The target was a four helix bundle protein from the Microgenomates group.

Target sequence: MIRDVTDLEVYKESLRLLPDLYNFTKKLPKSEYDLVLQVKRSSKSIASNISEGFAKRVSDKEFKRFLKIAIGSSDEVITHLRMIAIVQPKLFLEAKNLAEKYKVLSKRINSLHTHWQSGGTF

Starting binder sequence: MLKEKNLTPEMKKELLSFLAIWEKKDVNDEPLDTTVESAIKMGFSEDTAKIIEKVVSVWNKLSQ

Co-folded model of the target and the binder:
């Protein structure tokens, strides 16, 4: 039964991935500071958009709109992780492993978007 | 191309554009042709197209 945004598995996973991503970004040289900022911003935006959409879930359309924004943020994380793999090849495997976790998250958010109904309030 | 490269700002912008296309296709399980020829047809420079083909190949080979 969904009573709070912390009952959503996609919200919990979006937060659980943050420490791993932040610790990974510490391995980048200072010359890649822009990539670090962008990937961190996008990663935080996943959870914040799920939470804002959930707060507005009286409207299915509004919740689904924010879920689409959250998917976009997760896709941005993947895009930037792939860029990190290009510019820092010694981090290639770790970047790929994180990107794979965010790909799973993106697919799960998309499934919630597709299947969400006002009945989630029933 | 597992070696670090000095990318121009223009090449980084092209790569980010391609990576966004790749991710959108990948998350939707849609195919994407990533050969040098295909990337040039999509409007990327030859230098960027070579990086695209190499990176996608290495990425897919490390998938188990």
């Amino acid at each position: 039964m969904i009573r709070d945004v912390t009952d959503l598995e996609v919200y919990k996973e979006s937060l659980r991935l943050l420490p791993d991503l932040y610790n990974f970004t510490k391995k980048l040289p200072k010359s890649e500071y822009d990539l670090v900022l962008q990937v961190k911003r996008s990663s935080k935006s996943i959870a914040s958009n799920i939470s804002e959409g959930f707060a507005k879930r009286v409207s299915d359309k509004e919740f689904k709109r924010f879920l689409k924004i959250a998917i976009g943020s997760s896709d941005e994380v993947i895009t930037h992780l792939r860029m990190i793999a290009i510019v820092q090849p010694k981090l290639f495997l770790e970047a790929k492993n994180l990107a794979e976790k965010y790909k799973v998250l993106s697919k799960r958010i998309n499934s919630l978007h597709t299947h969400w109904q006002s009945g989630g309030t029933f | 191309m597992l070696k670090e490269k000095n990318l121009t700002p223009e090449m980084k912008k092209e790569l980010l554009s391609f990576l966004a296309i790749w991710e959108k296709k990948d998350v939707n399980d849609e195919p994407l042709d990533t050969t040098v020829e295909s990337a040039i047809k999509m409007g990327f420079s030859e230098d960027t197209a070579k990086i695209i083909e190499k990176v996608v190949s290495v990425w897919n080979k490390l998938s188990q």

All structures and binding effects described here were predicted by computation, and none was measured in an experiment.

## Candidate 1: V58F

V58F was predicted to preserve affinity. The valine, in the binder's third helix, lay against target F92, and the phenylalanine kept the same partner. Binder V55 also came into contact with F92, but neither that nor the larger aromatic side chain brought a clear benefit. The starting design was retained.

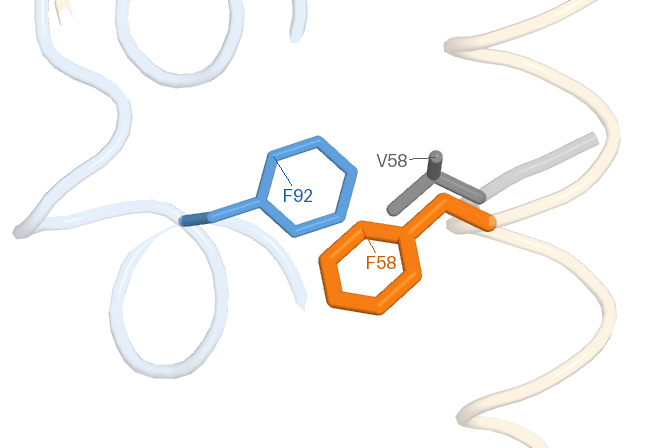
V58F beside target F92, with the old side chain in gray, the new one in orange and the target residue in blue. The close-ups each come from a single predicted structure, whose polar contacts are dashed; the discussion ignores those that don't recur across predictions.

## Candidate 2: K12I

Introduced into the binder's first helix, K12I left the modelled affinity about the same. In this model the lysine only grazed target M83, and isoleucine did no more. A hydrophobic side chain generally needs to be buried to contribute, which may explain the lack of effect. Lysine stayed.

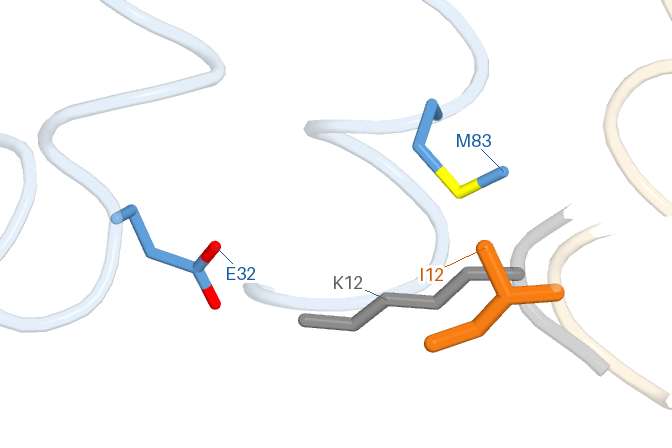
K12I with target E32 and M83.

## Candidate 3: S63E

For S63E, the computed verdict on binding was neutral. The serine, near the end of the binder's third helix, had only marginal contact with target K96. Glutamate offered a complementary charge but remained just as peripheral and formed no salt bridge. Although binder W59 gained a backbone hydrogen bond to K96, the change was not kept.

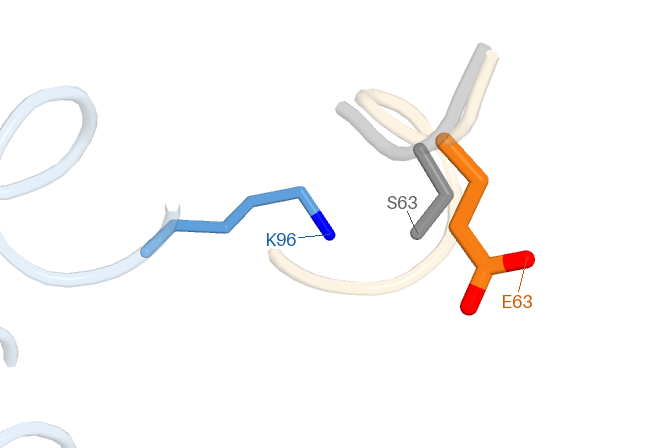
S63E near target K96.

## Candidate 4: L16M

L16M moved predicted binding upward. Leucine at this position in the first helix touched target M83, whereas methionine reached T79 and H80 as well. Its longer, unbranched side chain probably followed the surface of the target helix more easily while remaining hydrophobic. This candidate became the best design so far.

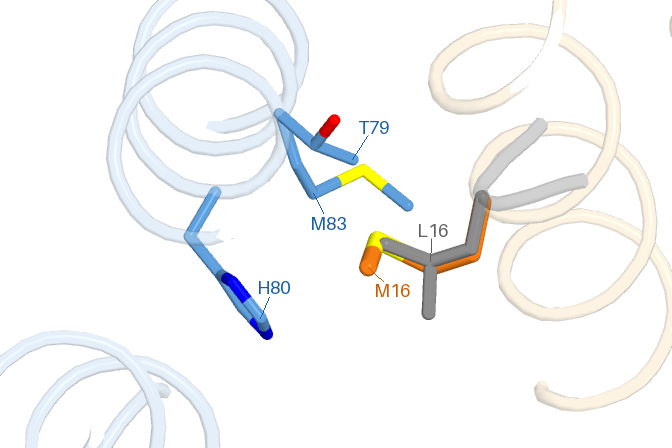
L16M with target T79, H80 and M83.

## Candidate 5: W59Y

W59Y was predicted to lower affinity relative to the L16M design. The tryptophan in the third helix lay among target R82, A85, F92, K96 and A99. The tyrosine variant could not be placed reliably, so its contacts were unknown, but a smaller ring may have been unable to cover so broad a patch. Tryptophan was retained.

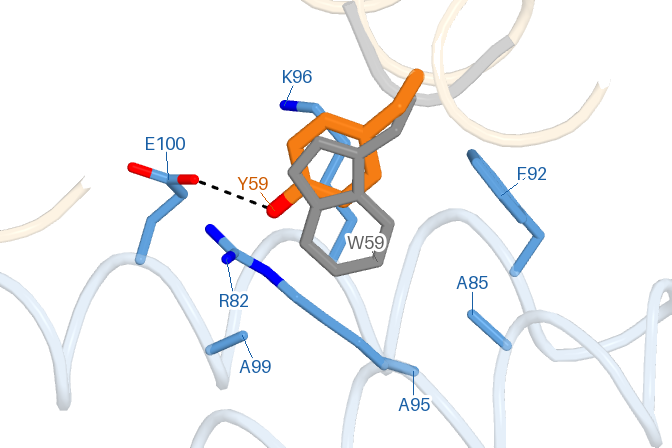
W59Y among target residues including R82, A85, F92, K96 and A99.

## Candidate 6: D26Y

With D26Y in the binder, the expected affinity was compromised. The aspartate, at the end of the first helix, formed salt bridges with target R82 and K103 and also rested against K103. No dependable arrangement emerged for tyrosine. Removing the negative charge between these basic residues was a likely cause, and the change was set aside.

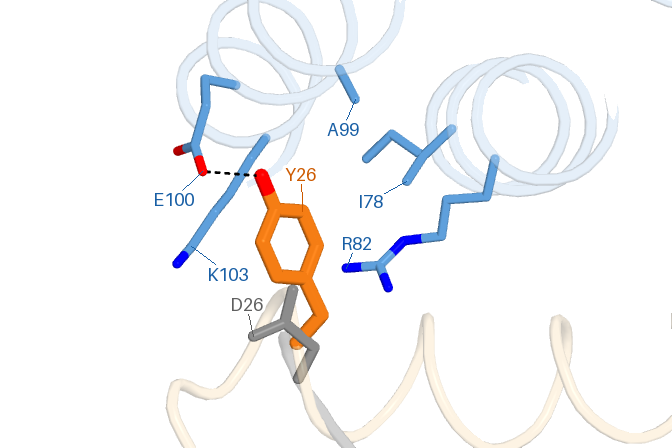
D26Y with target I78, R82, A99, E100 and K103.

## Candidate 7: E23H

The binding prediction for E23H was neutral. This glutamate in the first helix touched target D75 and I78, bringing its negative charge close to that of D75. Histidine kept both contacts and replaced the like-charge pairing with a hydrogen bond to D75, while binder L19 gained contact with target T79. The contacts did not explain why this brought no advantage, and histidine was not adopted.

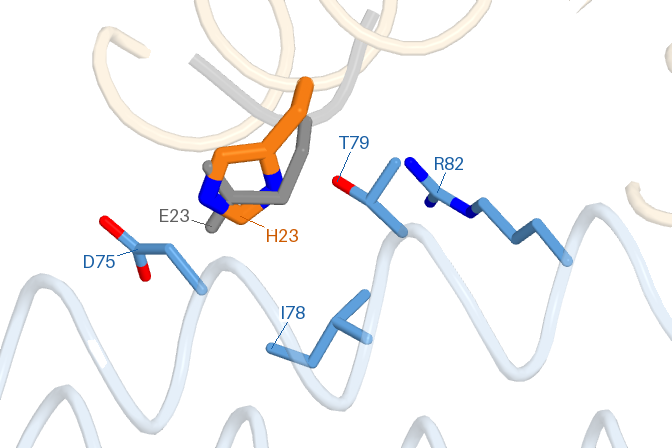
E23H with target D75, I78, T79 and R82.

## Candidate 8: D26W

With D26W, modelled binding went down. Like tyrosine, tryptophan put a bulky, uncharged ring where aspartate had paired with target R82 and K103, and its placement was similarly uncertain. Lost charge, added bulk or both could have been responsible, since the aromatic variants did not separate these effects. Aspartate remained.

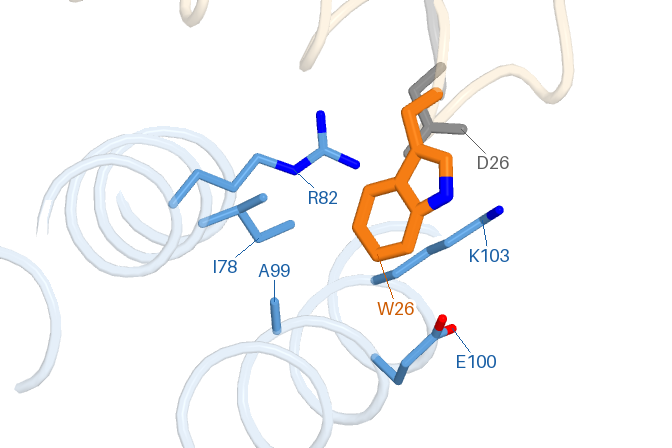
D26W among target I78, R82, A99, E100 and K103.

## Candidate 9: K12R

K12R was predicted to enhance affinity. In the best design so far, the lysine formed a salt bridge with target loop residue E32 and leaned on M83. Arginine kept the bridge but not the M83 contact, and binder L2 lost contact with target F92. Arginine's broad guanidinium group may have paired better with the glutamate, though the contacts alone did not account for the gain. K12R was carried forward alongside L16M.

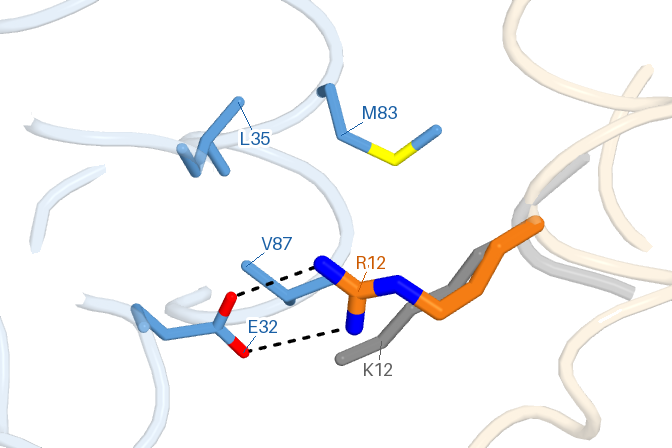
K12R with target E32, L35, M83 and V87.

## Candidate 10: W22D

Placed in the first helix, W22D severely compromised the computed affinity. The tryptophan had rested against target R82, and the aspartate variant had no reliable bound arrangement. An acid might seem a natural partner for arginine, but arginine also packs well against aromatic rings, and that broad surface probably mattered more here. The change was rejected.

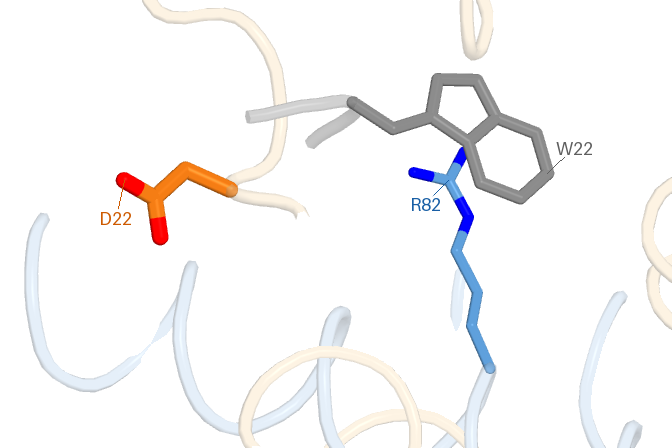
W22D near target R82, with the variant laid onto the earlier design's pose.

## Candidate 11: E4D

For E4D, the predicted effect on binding was neutral. The glutamate, in the binder's opening loop, made a hydrogen bond to target Q88, while the shorter aspartate held no lasting contact with the target. That this loss was tolerated suggested the bond contributed little, as is common for polar contacts at an interface's edge. Glutamate was kept.

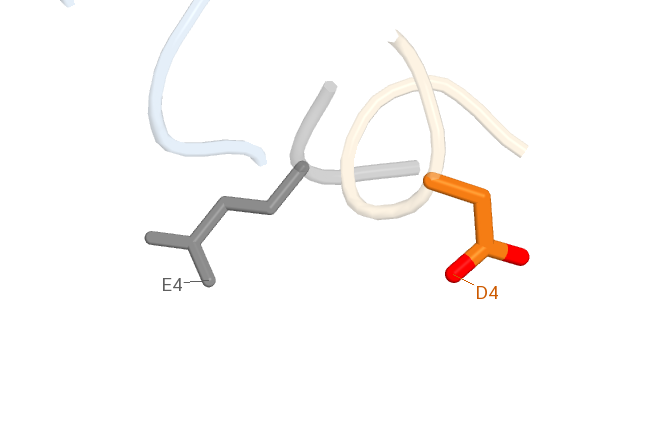
E4D, with the old binder laid onto the new pose and no target residue close enough to be drawn.

## Candidate 12: L15W

L15W sent predicted binding sharply downward. The leucine in the first helix made a hydrophobic contact with target I86, and the tryptophan variant could not be positioned with confidence. Both side chains are hydrophobic, so size and shape were the likelier problem: a large, rigid ring may not have fitted the space that leucine occupied. Leucine stayed.

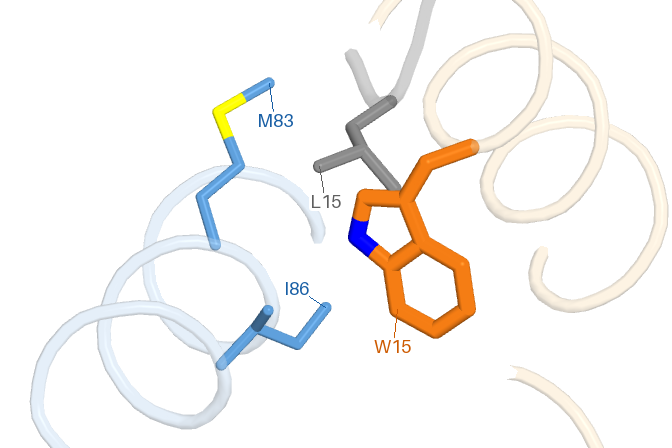
L15W beside target M83 and I86.

## Candidate 13: D26A

D26A was modelled as affinity-lowering. Alanine gave up the salt bridges to target R82 and K103 and only brushed K103. Binder D29 also lost its bridge to target K107, although binder L2 picked up contacts with target P89 and F92. Since a small side chain fared poorly, as the aromatic ones had, the missing charge was the simplest shared explanation. Aspartate was again retained.

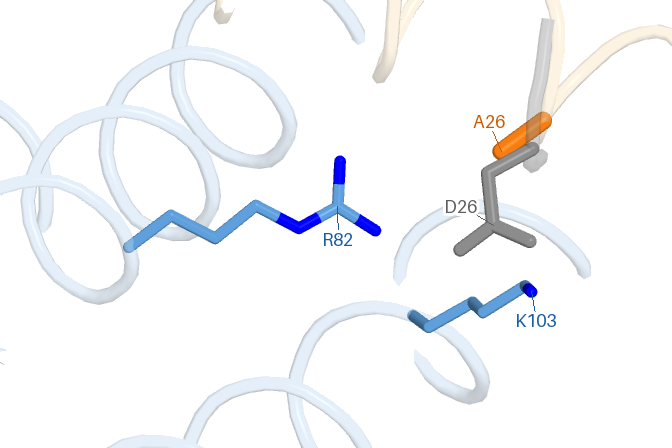
D26A with target R82 and K103.

## Candidate 14: E23T

Introduced into the binder, E23T greatly improved the predicted affinity. Threonine kept the glutamate's contacts with target D75 and I78, removed the negative charge beside D75, and made hydrogen bonds to T79 and R82. Elsewhere, binder V27 met target S106, and binder M16 lost contact with T79.

Histidine had also relieved the charge conflict, in an earlier design, without a gain. Threonine's compact shape and well-placed hydroxyl therefore probably mattered too. E23T joined L16M and K12R in the best design so far.

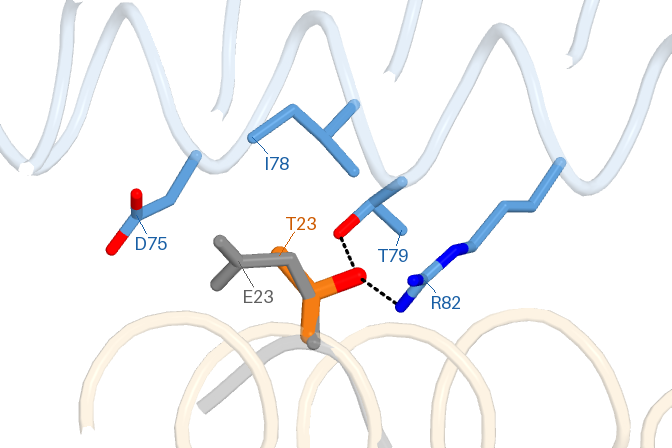
E23T with target D75, I78, T79 and R82.

## Candidate 15: D29E

D29E shifted computed binding in no clear direction. The aspartate, in the loop after the binder's first helix, formed a salt bridge with target K107. Glutamate preserved the bridge and added some packing against the same lysine. The loop appeared to accommodate an acid of either length, and the change was not carried forward.

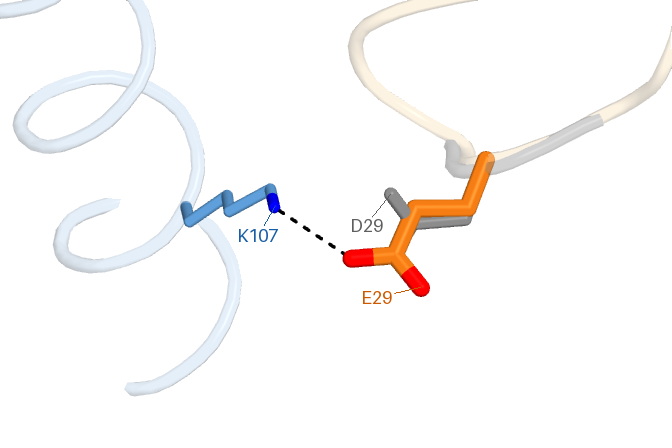
D29E beside target K107.

## Candidate 16: R12H

R12H was predicted to preserve affinity. In the best design so far, the arginine bridged to target E32 and touched M83, whereas histidine kept only the M83 contact. The salt bridge thus seemed dispensable in this design, a reason for caution in crediting it with arginine's earlier gain. Arginine was retained.

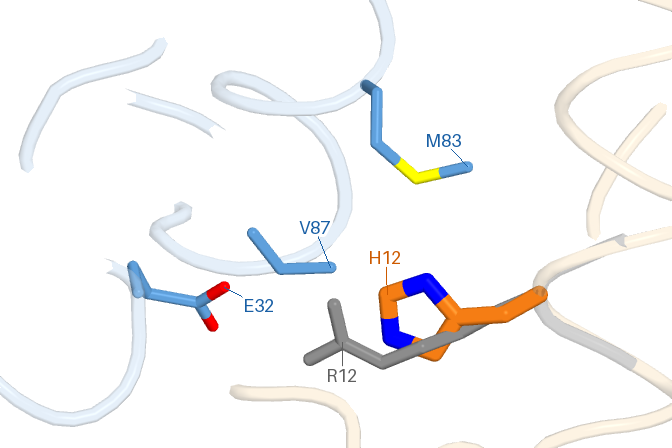
R12H with target E32, M83 and V87.

## The final design and the target's preferences

The best design overall was candidate 14, which carried K12R+L16M+E23T. It was predicted to bind far better than the starting design, and its interface was modelled with confidence.

Final binder sequence: MLKEKNLTPEMRKELMSFLAIWTKKDVNDEPLDTTVESAIKMGFSEDTAKIIEKVVSVWNKLSQ

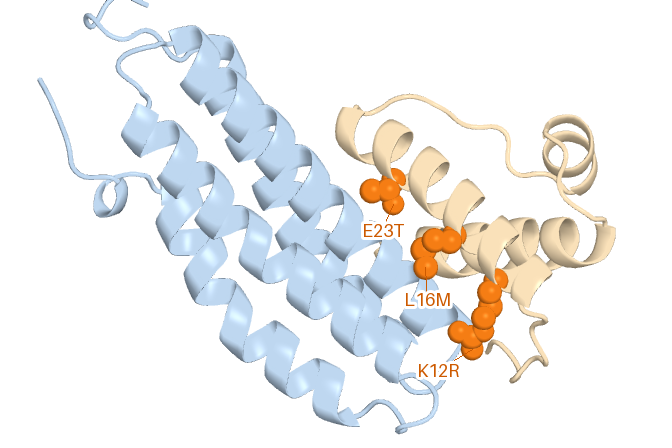
The whole final complex, with the target in pale blue, the binder in pale orange and the side chains of K12R+L16M+E23T as orange spheres.

The predictions favored a binder whose first helix laid aliphatic side chains, L15 and L19, over target M83 and I86, with a flexible methionine at position 16 beside M83 and the aromatic W22 against target R82. From the third helix, the large ring of W59 covered target R82, A85, F92, K96 and A99, flanked by the binder's hydrophobic V55, V58 and L62.

Around this core, the models preferred a small hydrogen-bonding threonine at binder position 23, facing target T79 and R82, and an aspartate at 26 between target R82 and K103. Either acid at binder position 29 paired with target K107. At binder position 12, arginine did better than lysine, though histidine later did about as well as arginine.

The predictions argued against keeping an acid beside target D75, removing the charge of binder D26, or shrinking binder W59 to tyrosine. They argued most strongly against putting a bulky tryptophan at binder position 15 or exchanging the ring of W22 for aspartate. Extra size at binder position 58 and an added charge at 63 offered no predicted benefit.